Changing a minibinder against a Fusarium PA14 domain, one mutant at a time

The target is a PA14 domain-containing protein from Fusarium, and the binder is a minibinder of 84 residues.

Target sequence: MSSAQGFITSTQPGRFTATFNIDDGVYVFSGNVNPPTQPFQSNFATLEYNSVESLGGFQQFNGIIGSGNEVSFTFSDGTAIKGPLDIPVNPASQVSGTGSWSLS

Starting binder sequence: MSEEVEKILKEFEEARDDPEKRIELARKLVELYGLGEEAAEYIKENAFAYLGNPALLKSYLEAKHRRKERKQRERLKKEKGENQ

Backbone model:
Amino acid sequence: MSSAQGFITSTQPGRFTATFNIDDGVYVFSGNVNPPTQPFQSNFATLEYNSVESLGGFQQFNGIIGSGNEVSFTFSDGTAIKGPLDIPVNPASQVSGTGSWSLS
Amino acid sequence: MSEEVEKILKEFEEARDDPEKRIELARKLVELYGLGEEAAEYIKENAFAYLGNPALLKSYLEAKHRRKERKQRERLKKEKGENQ
Repeated sequence: MSSAQGFITSTQPGRFTATFNIDDGVYVFSGNVNPPTQPFQSNFATLEYNSVESLGGFQQFNGIIGSGNEVSFTFSDGTAIKGPLDIPVNPASQVSGTGSWSLS
Repeated sequence: MSEEVEKILKEFEEARDDPEKRIELARKLVELYGLGEEAAEYIKENAFAYLGNPALLKSYLEAKHRRKERKQRERLKKEKGENQ
């Protein structure tokens, strides 16, 4: 299990991106949450992953946004993204969703 | 390169209350890593993360620098193979 630091941003309800710089790549996860939440942001997010090969393709996840002033996503392959929220989200929301990784 | 980068990162930490200085320092880092205006614009667009965390900024610049260096090595290797 490896980890990397990055950030999460959401400028539209129910959509977000999470960005992590690993080796020679910028890995971006673009996802949707259900139910849609207010925009949220984390300037210090942590990615926990098994290998860079797992950071590809479509992924399903569950998460909690707002609990303990944090956002946390757990992917079906065991990949996890979490970080403190820059602005509180109240009430906390339990979400699920899908998205995909891209590499730039 | 490493020595000048570390000097600028130190100045970055000392400028925590001066966002204009942090932008200036980030642009110097972009130039030192041999990166162009696209990288500078990206950092500016994501300033809430990159200008608040020099370790994260360094990780981005190193990733892009390593990608540029790898592409250059692959190009030279291909040119050498074509000359055989």

Every structure and every effect on binding described here was computed, not measured at the bench.

The first mutant carried F48W, a change in the binder's third helix. Its predicted affinity fell sharply, so the starting design remained the parent. In the parent, Phe48 lay against the target's Phe7, Thr9, Gln41 and Asn43. For Trp48 the model gave no placement reliable enough to read contacts from. Both side chains are aromatic, but tryptophan is larger, and the likely problem is that this mixed patch of polar and nonpolar residues had no room for the extra bulk.

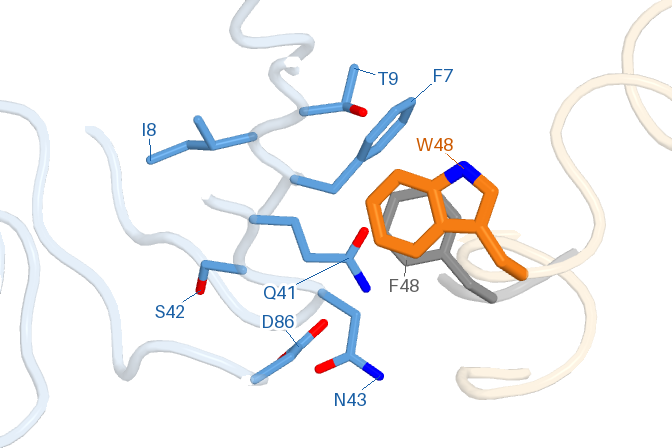
F48W, with the old side chain in gray, the new one in orange and target residues including Phe7, Thr9, Gln41 and Asn43 in blue. Only one of the repeated predictions is pictured each time, with dashes for its possible hydrogen bonds; only those that persist from model to model count as bonds in the text.

The second mutant combined N53L, in the loop between the third and fourth helices, with S59A, in the fourth helix. It came out behind in the prediction, and the parent was kept. Asn53 had rested against the target's Phe44, while Ser59 had hydrogen-bonded to the target's Asn21. Neither replacement was placed dependably. Alanine cannot form the side-chain hydrogen bond that serine made, and leucine gives up the polar amide of asparagine. Either loss might matter, and this pair alone cannot say which did.

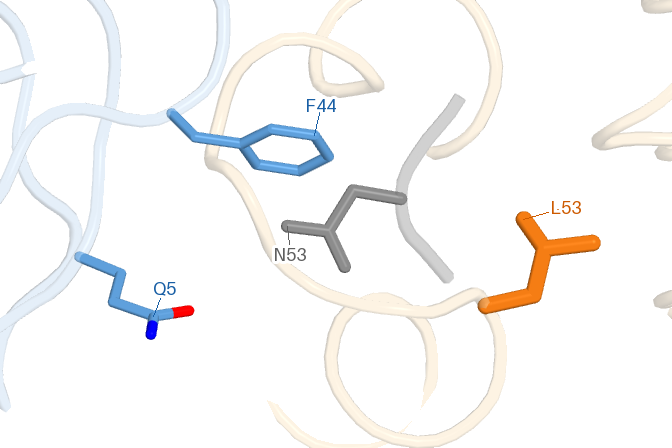
N53L, laid onto the earlier design's pose, with the target's Gln5 and Phe44.

The third mutant returned to position 48 with F48K. The modelled interface was essentially unchanged in quality, and the lysine was not carried forward. This is surprising from the contacts alone: Phe48 had touched four target residues, whereas Lys48 only grazed the target's Asn43 and Asp86. A positive charge near Asp86 could have offset some of the lost nonpolar contact, though the contact is too faint to lean on. At the least, the result suggests that an aromatic ring was not essential here.

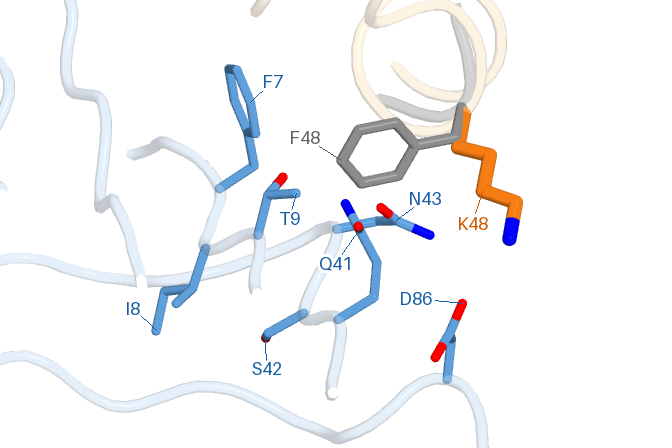
F48K, with target residues including Phe7, Gln41, Asn43 and Asp86.

The fourth mutant carried G52A, near the end of the third helix. It was predicted to strengthen binding by a large margin and became the new parent. Gly52 had made no lasting contact with the target, and Ala52 itself only skimmed the target's Asn43. More changed around it: the side chain of the binder's Asn53 now hydrogen-bonded to the backbone of Asn43, and the binder's Leu56 gained contact with the target's Gln5 and Phe44. Alanine adds just one methyl group, small enough to fit beside Asn43, so the benefit probably came largely through these neighbors.

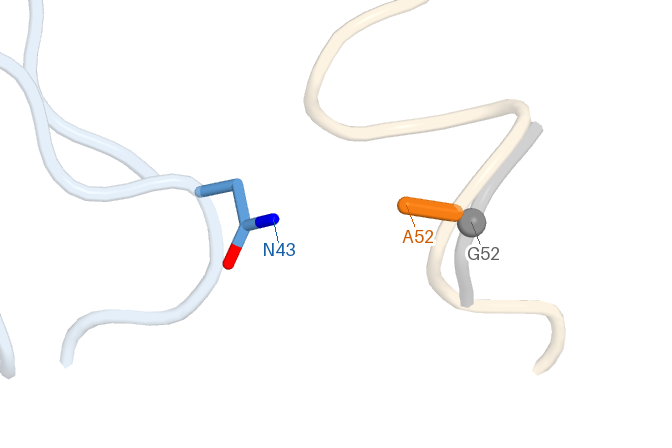
G52A beside the target's Asn43.

The fifth mutant joined two changes in the fourth helix, Y60M and K64E. Predicted affinity fell steeply, and the parent stood. Tyr60 had packed against the target's Asn21 and Val26, while Lys64 had made only slight contact with Val26 and Ser104. Neither new side chain took up a trustworthy position. Methionine lacks tyrosine's aromatic ring and hydroxyl, and glutamate reverses lysine's charge. Since the two changes were made together, the loss cannot be assigned to either.

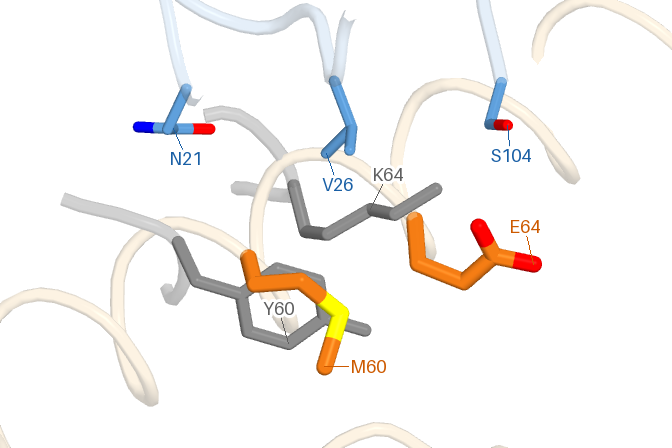
Y60M and K64E, with the target's Asn21, Val26 and Ser104.

The sixth mutant carried L56G, also in the fourth helix. It was computed to be strongly unfavorable, leaving the parent in place. Leu56 had reached the target's Gln5, Gly6 and Phe44. Glycine has no side chain with which to replace that nonpolar surface, which is the simplest explanation for the drop. The model was unsure of the mutant's arrangement, so its remaining contacts cannot be described.

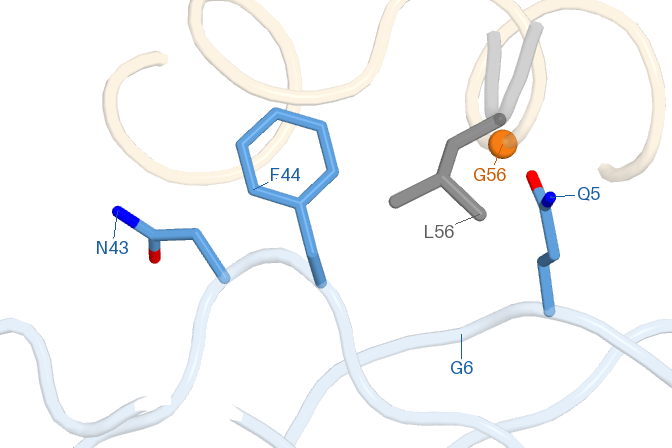
L56G, with the target's Gln5, Gly6, Asn43 and Phe44.

The seventh mutant carried R67Q, further along the fourth helix. It came out ahead in the prediction and became the parent. Arg67 had packed against the target's Asp24 without a modelled salt bridge. Gln67 kept that packing and added side-chain hydrogen bonds to the backbones of Asp24 and Ser104. A neutral, polar amide seems to suit this spot, where the target offers backbone groups as well as an acidic side chain.

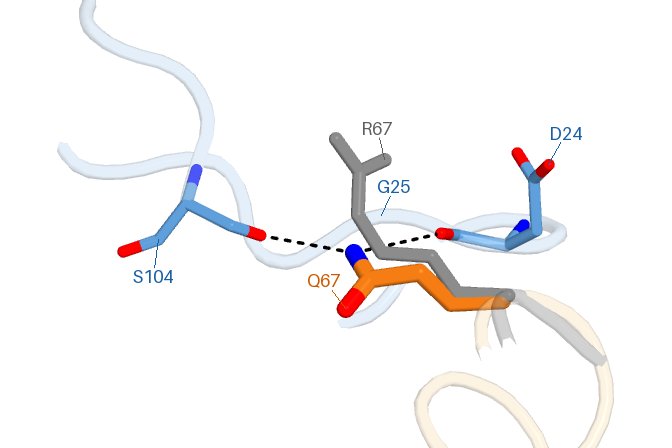
R67Q, with the target's Asp24, Gly25 and Ser104.

The eighth mutant paired N53Q in the loop with R70Q in the fourth helix. Its predicted affinity dropped by a wide margin, and neither change was kept. Gln53 still packed on the target's Phe44 and hydrogen-bonded to the backbone of Asn43, and it added a hydrogen bond to the backbone of Gly6. At position 70, however, the salt bridge between the binder's arginine and the target's Asp24 was gone, and Gln70 made no lasting contact. The binder's Arg66 formed a salt bridge with Asp24 instead, and Lys64 hydrogen-bonded to the backbone of Ser104, while Phe48 lost its contact with Gln41 and Leu56 its contact with Gln5. Losing a charge partner for Asp24 is a plausible cost, but the pairing leaves its share unknown.

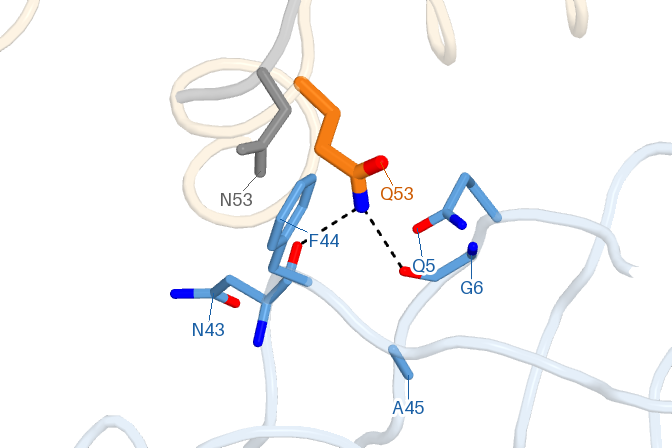
N53Q, with target residues including Gly6, Asn43 and Phe44.

The ninth mutant tested N53L by itself. It was predicted to weaken binding greatly, and Asn53 stayed in the parent. That asparagine was now hydrogen-bonded to the backbone of the target's Asn43 and packed on Phe44. Leucine can still offer nonpolar surface to Phe44, but its side chain cannot form the hydrogen bond, the likeliest reason for the loss. Its actual position in the mutant was not clear from the model.

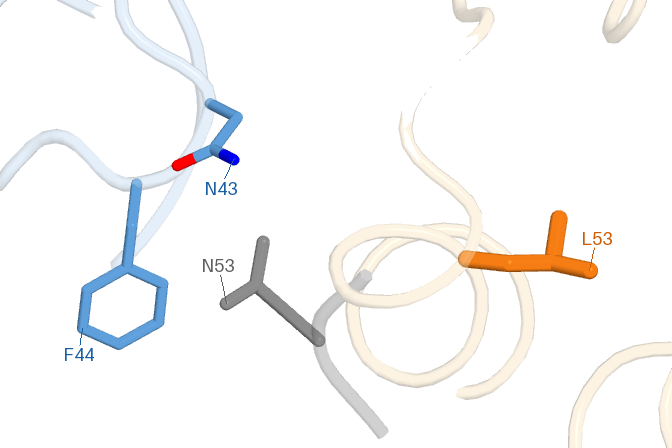
N53L, laid onto the earlier design's pose, with the target's Asn43 and Phe44.

The tenth mutant carried A63T, in the fourth helix. It finished level with the parent and was not adopted. Ala63 had packed only on the target's Asp24. Thr63, larger and polar, also reached Asn21 and Gly25 and hydrogen-bonded to the backbone of Asp23. Meanwhile the binder's Ser59 lost its hydrogen bond to Asn21, so the gains and the loss may have roughly balanced.

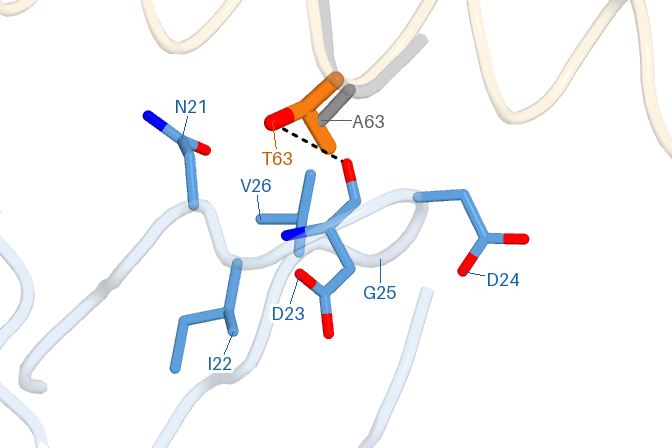
A63T, with target residues including Asn21, Asp23, Asp24 and Gly25.

The eleventh mutant made the same A63T change together with F48V. This time the modelled interface improved, and the pair was carried into the new parent. Val48 touched only the target's Gln41, fewer residues than Phe48 had, while Thr63 packed on Asn21, Asp24 and Gly25. Because threonine alone had brought no gain, valine's smaller size may have helped, either directly or by working with Thr63. Valine was never tried alone, so those possibilities remain open.

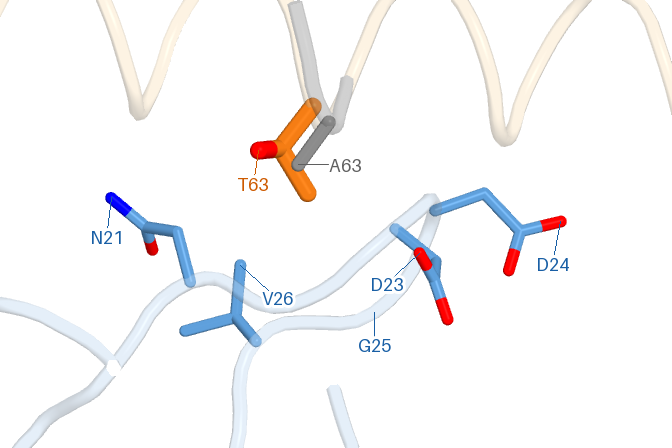
A63T from the mutant that also carried F48V, with target residues including Asn21, Asp24 and Gly25.

The twelfth mutant carried Y50E, in the third helix. The modelled interface deteriorated badly, and Tyr50 was retained. This tyrosine packed on the target's Phe7. Glutamate replaces an aromatic ring with a negatively charged chain, a poor match for a nonpolar aromatic neighbor. No dependable contacts could be assigned to Glu50.

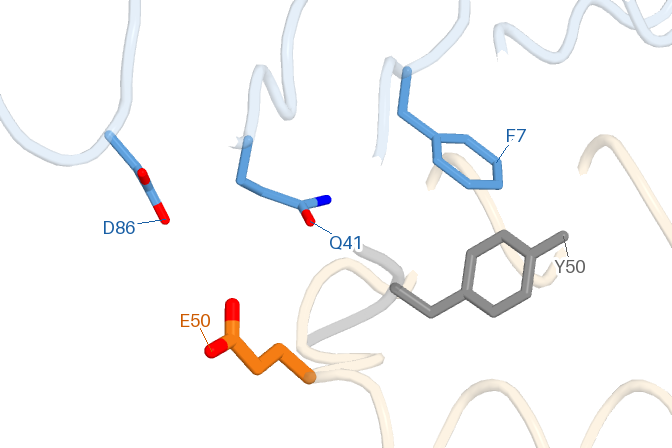
Y50E, laid onto the earlier design's pose, with the target's Phe7, Gln41 and Asp86.

The thirteenth mutant put the opposite charge at the same place, with Y50R. It too was computed to be highly unfavorable, and the parent was unchanged. Arginine is long and positively charged, yet it fared no better than glutamate in broad terms. The shared feature is the loss of tyrosine's ring beside Phe7, which suggests that aromatic character matters here more than the sign of a charge. Arg50, like Glu50, had no well-defined place in the model.

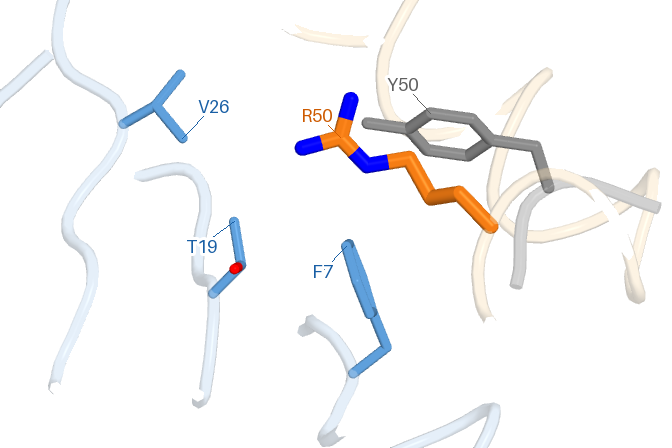
Y50R, with the target's Phe7, Thr19 and Val26.

The fourteenth mutant isolated N53Q. Predicted affinity again fell heavily, and Asn53 remained. Gln53 preserved both the hydrogen bond to the backbone of the target's Asn43 and the packing on Phe44. Nearby, the binder's Ala52 gained contact with Phe44, while Arg66 lost its packing on Asp24. These modest shifts do not fully explain so large a drop. Glutamine has the same amide as asparagine on a longer chain, so the extra length may be what the loop tolerates poorly.

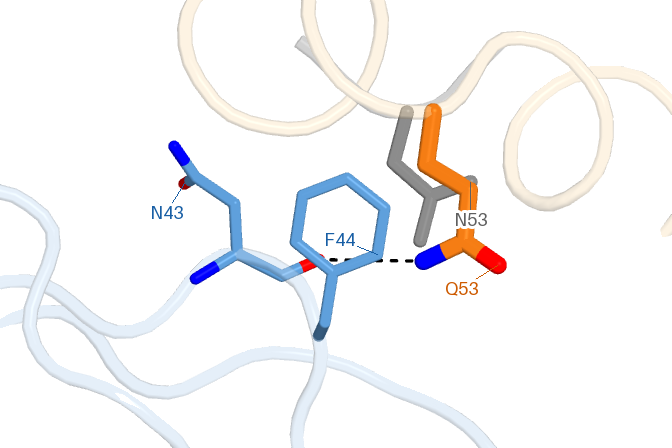
N53Q, with the target's Asn43 and Phe44.

The fifteenth mutant combined A52I, in the third helix, with R66Y, in the fourth. It landed far behind in the prediction, and the parent was kept. Ala52 had packed on the target's Asn43; Arg66 had packed on Asp24 and hydrogen-bonded to the backbone of Asp23. Isoleucine is much bulkier than alanine, and tyrosine lacks arginine's positive charge near two aspartates. Either could have hurt, but the two effects were not separated, and neither new side chain was positioned with confidence.

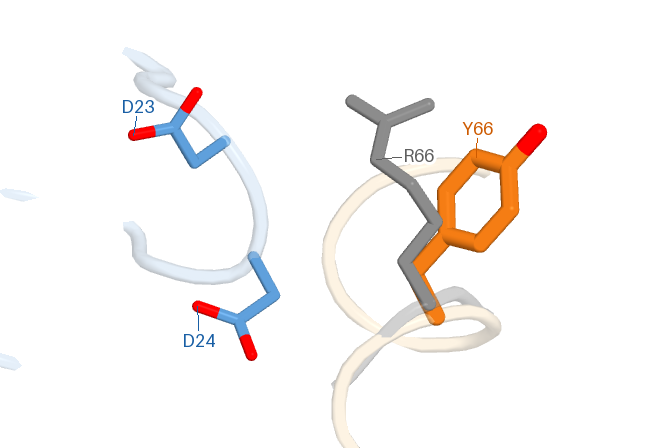
R66Y, laid onto the earlier design's pose, with the target's Asp23 and Asp24.

The sixteenth mutant carried Q67R, restoring the original arginine in the improved parent. It was predicted to weaken binding severely, so Gln67 stayed. Arg67 kept a hydrogen bond to the backbone of the target's Asp24 but lost the one to Ser104 and the packing on Asp24. Other contacts went as well: Leu56 with Gln5, Ser59 with Asn21, and the packing of Arg70 on Asp24. Glutamine's smaller, neutral side chain appears to fit better among these neighbors.

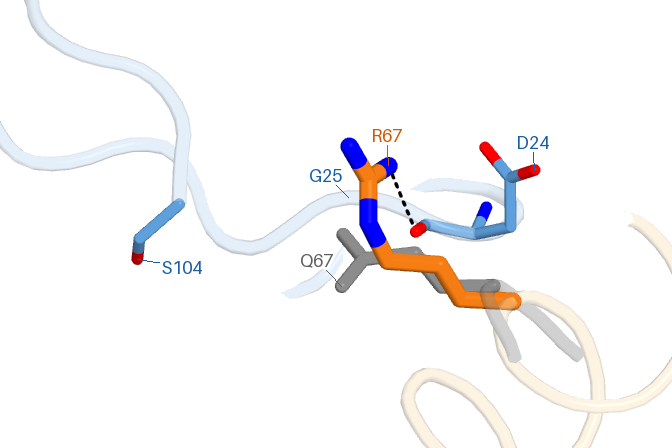
Q67R, with the target's Asp24, Gly25 and Ser104.

The overall best design was therefore the starting binder with F48V/G52A/A63T/R67Q, predicted to bind far better than the starting design, with a confidently modelled interface.

Final binder sequence: MSEEVEKILKEFEEARDDPEKRIELARKLVELYGLGEEAAEYIKENAVAYLANPALLKSYLETKHRQKERKQRERLKKEKGENQ

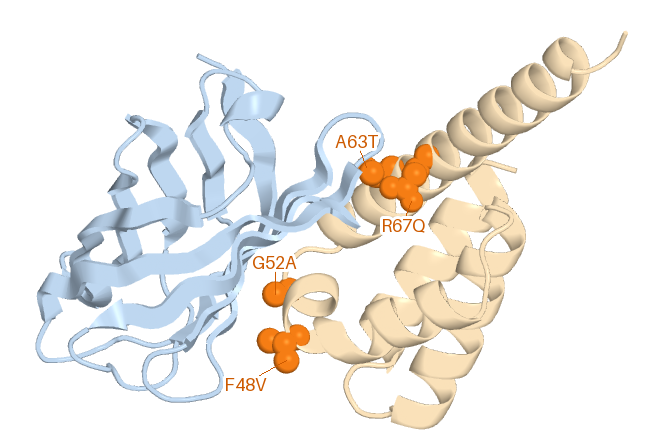
The whole final complex, with the target in pale blue, the binder in pale orange and the side chains that differ from the start as orange spheres.

Taken together, the predictions favor a binder that sets nonpolar side chains against the target's Phe7 and Phe44 and polar or positively charged ones around Asp23 and Asp24. Position 50 calls for an aromatic residue such as tyrosine against Phe7; both charged replacements were heavily penalized. Position 56 needs real nonpolar bulk, as leucine provides, and glycine should be avoided. Position 53 favors asparagine: leucine loses the polar group, and glutamine fails even with its contacts largely intact.

Small residues suit the end of the third helix. Alanine at 52 is clearly preferred to glycine, while isoleucine is suspect, having been tried only alongside R66Y. At 48, tryptophan is best avoided, lysine is tolerated, and valine is promising in company with Thr63. Threonine at 63 was neutral alone and is best regarded as half of that pair.

On the fourth helix, glutamine at 67 is favored over arginine in both directions of the exchange, so more positive charge near Asp24 is not automatically better. Arginines at 66 and 70 make sensible partners for the aspartates, and Tyr60 and Ser59 meet Val26 and Asn21, but these four positions were changed only in combination. Keeping them is the cautious choice, not a proven requirement.